# A minibinder against a DUF7710 domain protein

Target, a DUF7710 domain-containing protein from Planctomycetes bacterium Pla163: MDRRVPEPATVWIFHGDGARFAGGVFTTEASAREWISGNRLNGVLTEYPLDVGVFHWAIREGLTNMKPETLAAKRDDPRFIGGFTTASQRHVHFVDGSAN

Starting binder, 84 residues: MVKREFEVPVKDHRELSRLEIALEKFMQERGYTVMIFAEGIDTPNMVSMELTPDGKLKVTISSDDEKEADRLAKQAYELVEKLR

In silico complex, binder last:
Amino acid sequence: MDRRVPEPATVWIFHGDGARFAGGVFTTEASAREWISGNRLNGVLTEYPLDVGVFHWAIREGLTNMKPETLAAKRDDPRFIGGFTTASQRHVHFVDGSAN
Amino acid sequence: MVKREFEVPVKDHRELSRLEIALEKFMQERGYTVMIFAEGIDTPNMVSMELTPDGKLKVTISSDDEKEADRLAKQAYELVEKLR
Repeated sequence: MDRRVPEPATVWIFHGDGARFAGGVFTTEASAREWISGNRLNGVLTEYPLDVGVFHWAIREGLTNMKPETLAAKRDDPRFIGGFTTASQRHVHFVDGSAN
Repeated sequence: MVKREFEVPVKDHRELSRLEIALEKFMQERGYTVMIFAEGIDTPNMVSMELTPDGKLKVTISSDDEKEADRLAKQAYELVEKLR
């Protein structure tokens, strides 16, 4: 909760619809949008913190809905930690290159 | 902890996006963590969405209350079918 802690730098990562792996990583939303628009892509562009795992970043930012007991149980679970994402990360859906 | 799951066919990316956006809003308004591109996780108050290889939107709702899970799964399914 201490707002004096510096915010981590972020990047924007694009996942195409149905793709298992991300298709691009961009330092700015604007550059990502140009690439998505120019190629008429379908997918989701999501903001990710640099050098901080999403699970630990989400805890830091208060972006989980987990009860304290559940969080304690999952804090040491590698499958949970490594697979955690949340739609509370800033993200934009794209269809045919246009934000939806 | 209980899970309820359903799949609906989607005909194109526009329909997929529309359904995902609506489900994100619906579940977030009810205090659920929404996961996209992830397999379902055995953790209460979470919903995950993924596009299956055969072109279906798969929705998994995890809750710590069976009546809530049943109610939300029904409401989510009805929302999706209305929008398809």

At the start, the binder's helix 1 lies along target D17, H91, H93 and N100. Strand 2 pairs with the target backbone at A87, and the following loop reaches target H15, V44 and F80. Every structure and every effect on binding described here is computed, not measured.

Each design modifies the working design, the best one so far. Residues belong to the binder unless labeled as the target's.

## Helix 1 and the loop after strand 2

Carrying E20->K and I41->L, the binder is predicted to bind more strongly than the starting design. In helix 1, lysine keeps the contact with target H93 and removes a negative charge near target D17. In the loop, leucine reaches target F80, where isoleucine has no steady contact. Either could explain the gain, and both enter the working design.

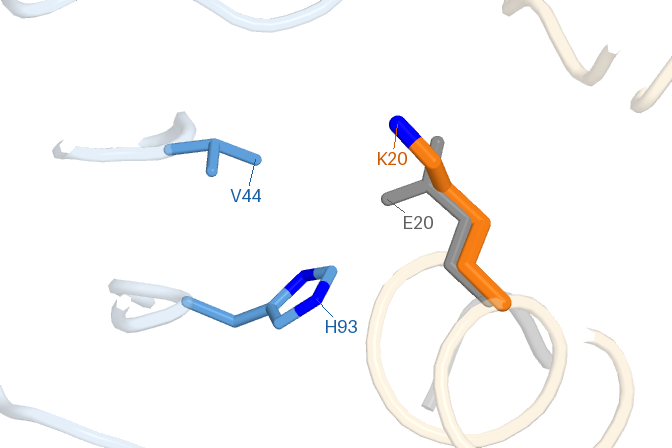
E20->K near target V44 and H93, with the old side chain gray, the new one orange and target residues blue. Here and below, any dashes link polar atoms that lie close in one sampled model; the text goes by what most predictions agree on, which may be fewer bonds.

By the model's reckoning, the L16->Q variant is a weaker binder than the working design. This helix 1 leucine rests against target D17. Glutamine hydrogen-bonds to it instead, but L51 loses target D17 and G18, suggesting that a nonpolar side chain seats this patch better.

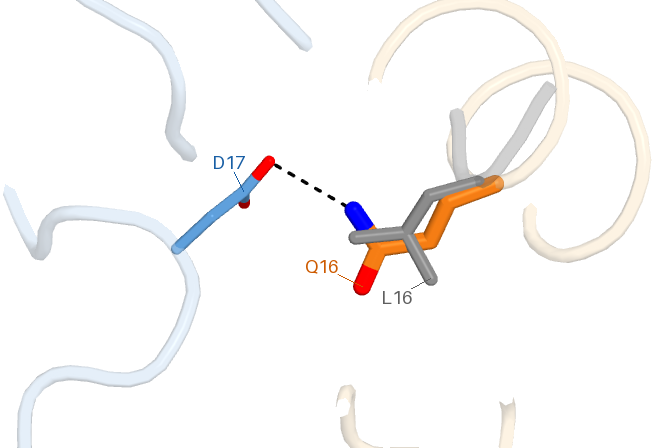
L16->Q beside target D17.

The next design pairs L16->Q with P44->S, and appears in the prediction to impair binding. Glutamine again hydrogen-bonds to target D17, while loop position 44 only grazes target T70 with either residue. L16->Q is unfavorable alone, so the serine's effect is unclear.

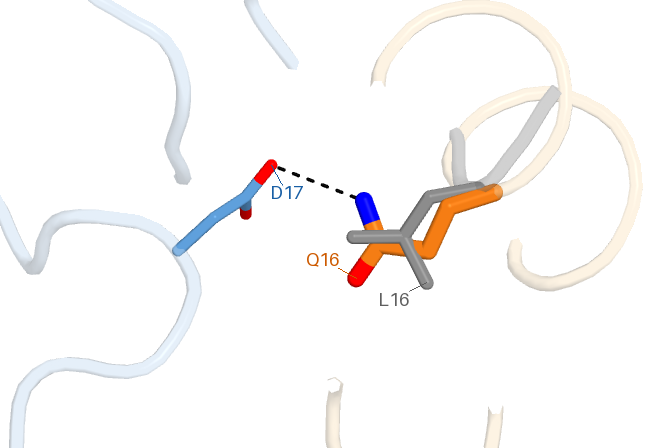
L16->Q and target D17 in the design that also carries P44->S.

## Strand 2, the loops and the helix face

Introduced together, V34->A and F37->N are a predicted setback for binding. Alanine keeps strand 2's backbone hydrogen bond with target A87 but loses valine's packing there. In the loop, asparagine gives up the ring's contacts with target H15 and T85. Both remove nonpolar surface, so either may be responsible.

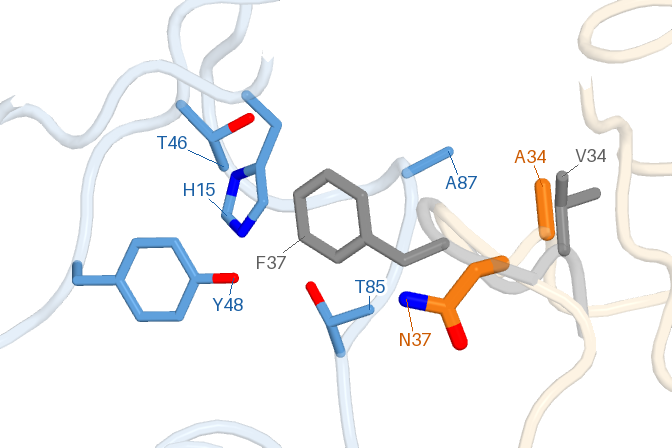
V34->A and F37->N with target H15, T46, Y48, T85 and A87.

With D64->I, the computed interaction roughly matches that of the working design, which stays as it is. This loop aspartate only brushes target K67 here, and isoleucine finds no steady partner, so the position seems to contribute little.

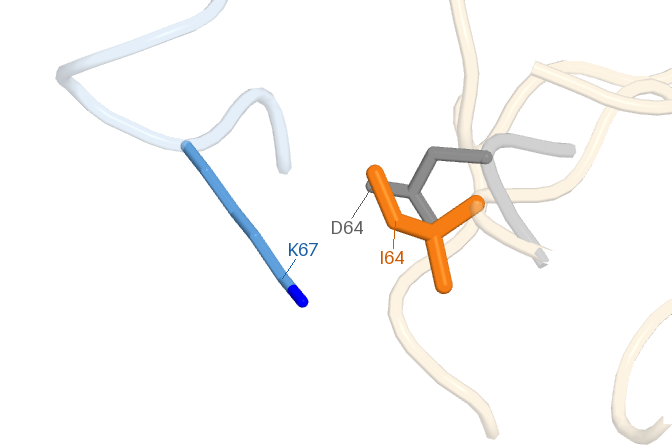
D64->I near target K67.

The E24->A, Y32->F variant is modeled as a far weaker binder, and no reliable bound arrangement emerges. In the working design, E24 in helix 1 hydrogen-bonds to target H91 and H93, whereas loop residue Y32 scarcely meets target N65. Losing the histidine bonds is the likelier cause, though neither substitution is tested alone.

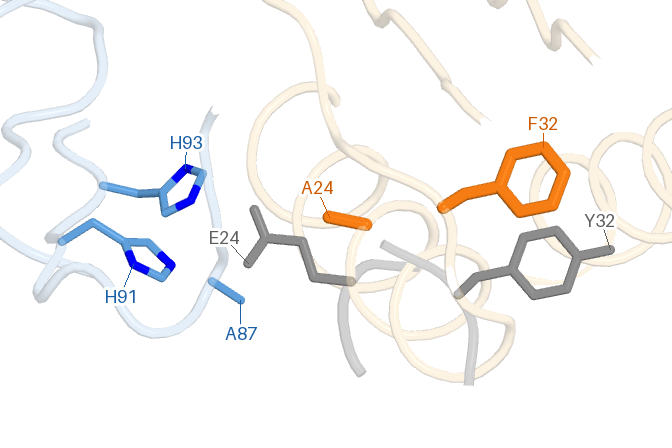
E24->A and Y32->F, with target A87, H91 and H93.

Modeling H13->E suggests that it impairs binding. This helix 1 histidine hydrogen-bonds to target D17. Glutamate still touches target D17 and N42, but probably suffers from placing one acid beside another, despite a new salt bridge from K20 to target D17.

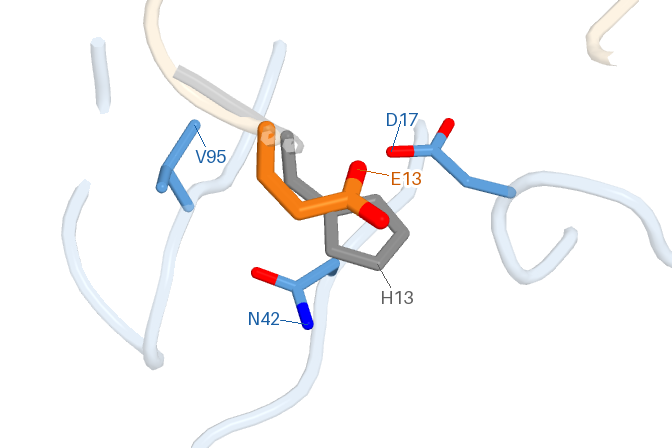
H13->E among target D17, N42 and V95.

Introducing H13->R with F37->S is a large predicted setback, leaving the binder without a dependable placement. Arginine could in principle complement target D17, but is longer than the histidine that fits there. Serine removes the ring lying against target H15 and T85. Their effects cannot be separated here.

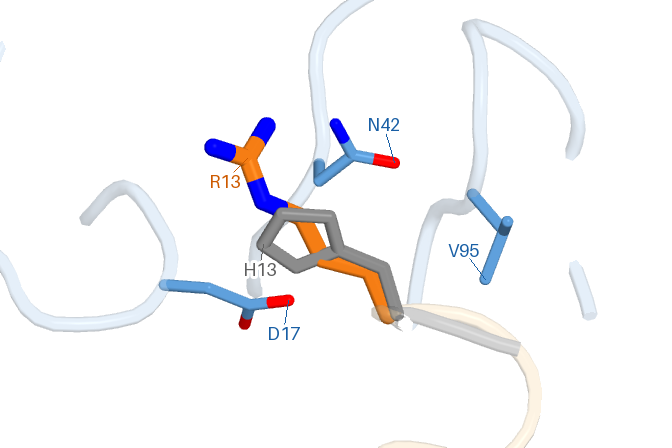
H13->R with target D17, N42 and V95, the variant overlaid on the earlier design's pose.

Carrying L16->D and V34->L, the binder forms a much weaker predicted interaction. Aspartate replaces leucine's contact with target D17 with a likely repulsion. Position 34's backbone pairing moves from target A87 to T85, suggesting that strand 2 has slipped. Both changes could hurt.

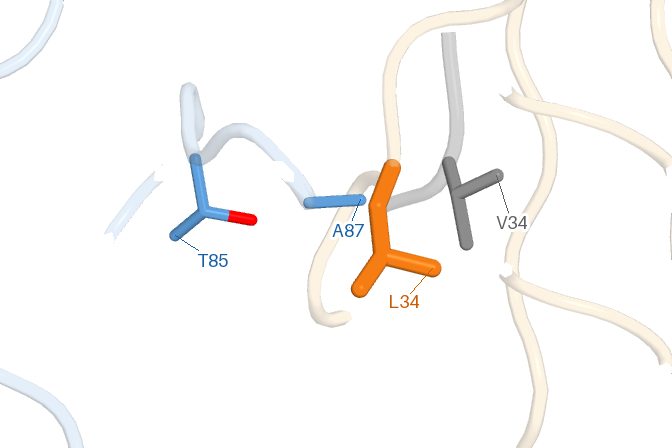
V34->L beside target T85 and A87.

By the model's reckoning, T43->K gives a weaker binder. The loop threonine nestles against target K74 and F80. Lysine trades these contacts for a salt bridge with target D77, and the backbone bonds at V34 and I36 disappear. The compact fit apparently matters more than the charge pair.

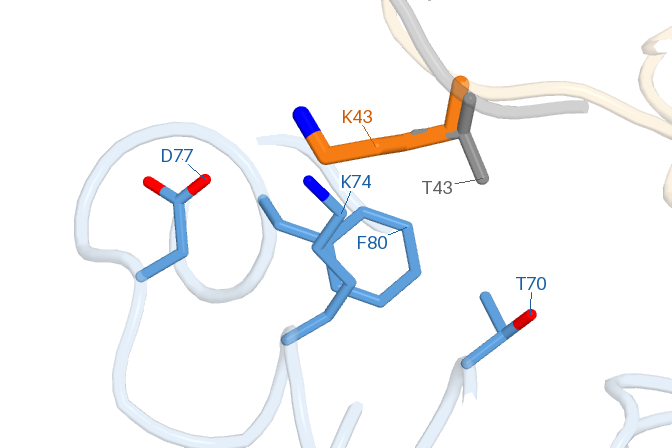
T43->K among target T70, K74, D77 and F80.

## The loops flanking strand 2

The substitution modeled next, G40->D, appears to enhance binding greatly. Glycine has no steady target contact, whereas aspartate gains a backbone hydrogen bond to target R79. F37 also reaches target V44, and E24 settles against target H91, although I36 loses its backbone bond with target T85. Replacing flexible glycine may steady the loop in a better-fitting shape. D40 joins the working design.

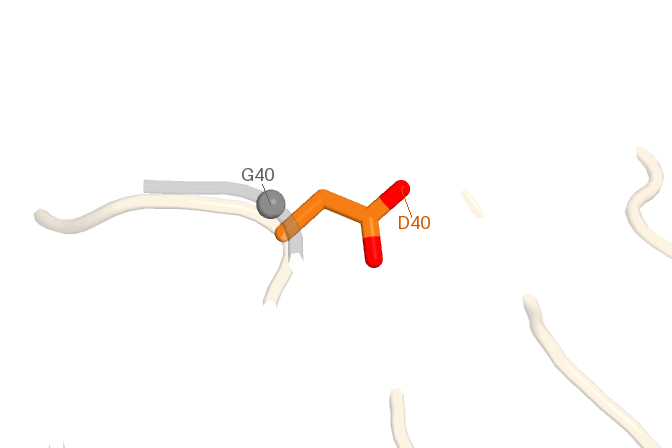
G40->D, with no target residue near enough to be drawn.

Introduced alone, F37->S is a predicted setback for binding. Phenylalanine now lies against target H15, V44, T46 and T85, while serine makes only a backbone hydrogen bond to target T85. A small polar residue probably leaves this pocket unfilled.

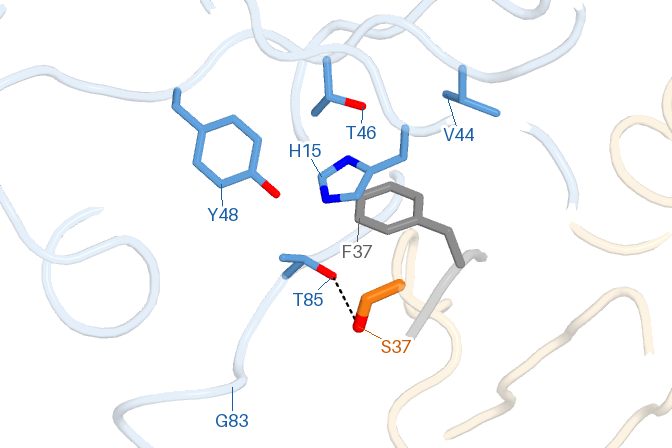
F37->S with target H15, V44, T46, Y48, G83 and T85.

With Y32->T, the computed interaction is weaker than the working design's. Tyrosine makes only a glancing contact with target N65, and threonine has no steady one, which hardly explains the result. M35, I36 and F37 all lose contacts, so tyrosine may support the adjoining strand and loop.

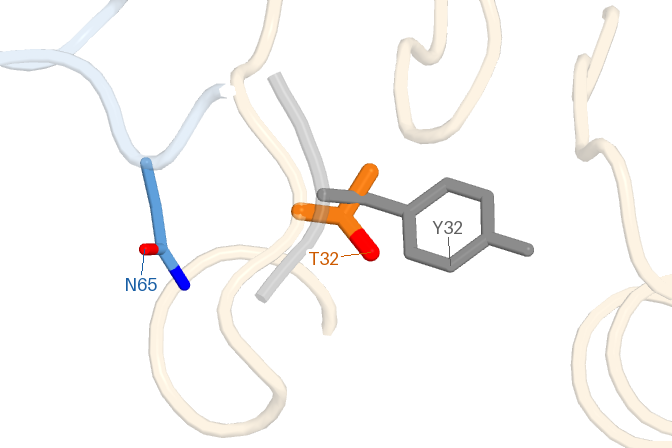
Y32->T near target N65.

The F37->I, L41->Y variant is predicted to be a far weaker binder. Isoleucine retains only target H15 from the ring's pocket. Tyrosine keeps leucine's contacts with target F80 and G83, but D40 and D42 lose their links to target R79. An underfilled pocket, a loop displaced by tyrosine, or both could be the cause.

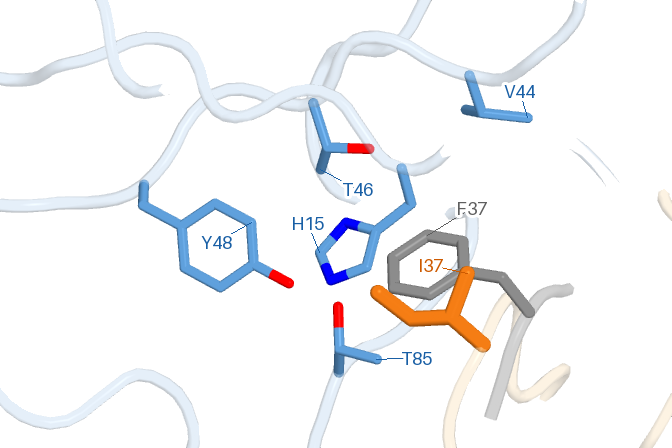
F37->I with target H15, V44, T46, Y48 and T85.

## Outer loops, strand 3 and helix 1

In the model, P53->E appears to leave binding about the same, and it is not kept. Neither residue at this loop position makes steady contact with the target.

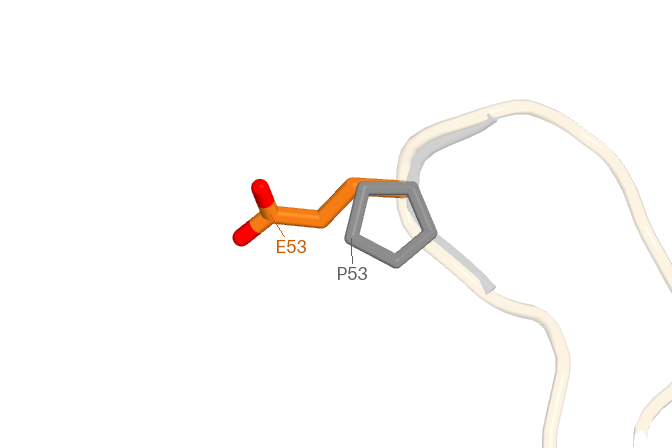
P53->E, with no target residue close enough to show.

Together, L41->P and T43->E are a large setback for predicted binding. Glutamate forms a salt bridge with target K74 and touches target M66, T70 and F80. Proline, however, loses leucine's hold on target F80 and G83, and the backbone bonds at D40 and D42 vanish. Its rigid ring may distort the loop, though its effect is not isolated.

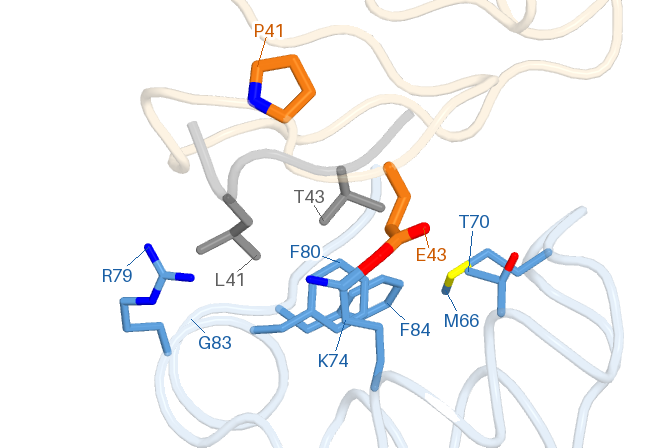
L41->P and T43->E with target M66, T70, K74, R79, F80, G83 and F84.

Carrying L51->K and D64->E, the binder is expected to bind far more weakly. Leucine in strand 3 covers target D17 and G18, while lysine only skims G18 and forms no salt bridge with that aspartate. Position 64 bridges to target K67 with either acid, making the lost leucine the likelier cause.

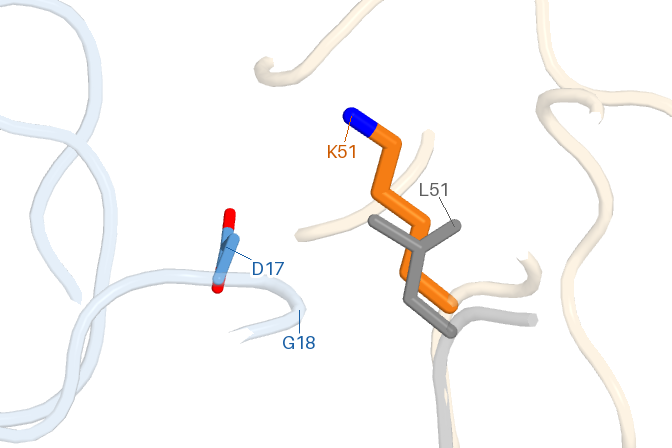
L51->K beside target D17 and G18.

By the model's reckoning, the S17->N variant is a weaker binder. Asparagine keeps this helix 1 position's hydrogen bond to target N100 and adds contact with target V95. Yet K20 loses target H93 and F37 loses target V44, so the extra bulk may nudge the binder out of place.

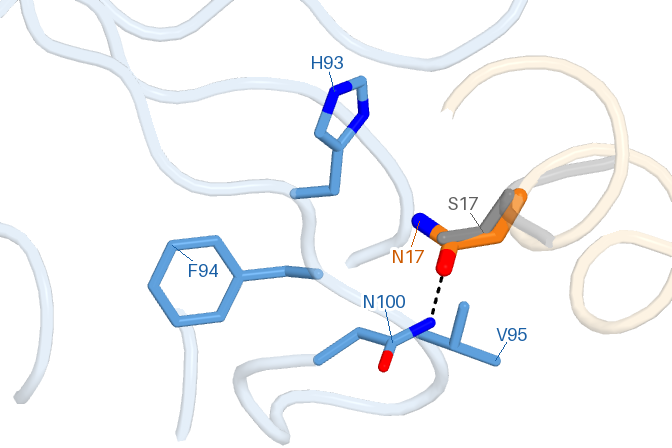
S17->N among target H93, F94, V95 and N100.

## What the target asks of a binder

The best design overall carries E20->K, G40->D and I41->L. Its interface is confidently predicted, and its computed binding is far better than the start's.

Final sequence: MVKREFEVPVKDHRELSRLKIALEKFMQERGYTVMIFAEDLDTPNMVSMELTPDGKLKVTISSDDEKEADRLAKQAYELVEKLR

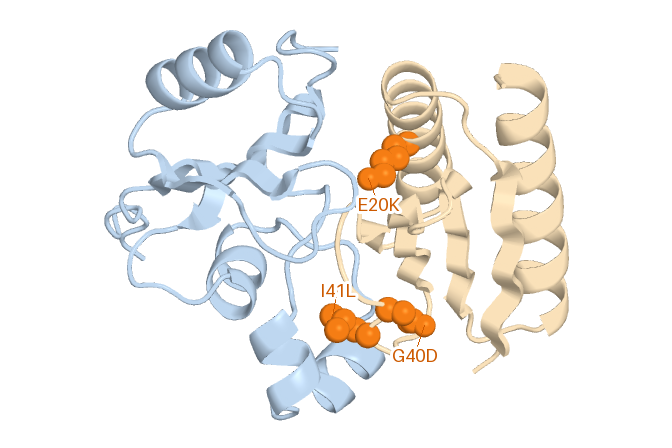
The final complex, with the target pale blue, the binder pale orange and side chains changed from the start as orange spheres.

In the loop after strand 2, the predictions favor phenylalanine at 37 to fill the pocket at target H15, V44, T46 and T85, aspartate over glycine at 40, and compact threonine at 43. L41 against target F80 and V34 against target A87 also look useful, though both are tested only alongside other substitutions. Tyrosine is preferred to threonine at 32.

Around target D17, they favor hydrogen-bonding histidine at 13, nonpolar leucine at 16 and probably at 51, and no acid at 13, 16 or 20. Further along the site, small serine at 17 suits target N100, and E24 likely anchors target H91 and H93. Positions 53 and 64 seem tolerant.

The predictions argue against shrinking F37, possibly against proline at 41, and against trading a snug fit for a new hydrogen bond or salt bridge.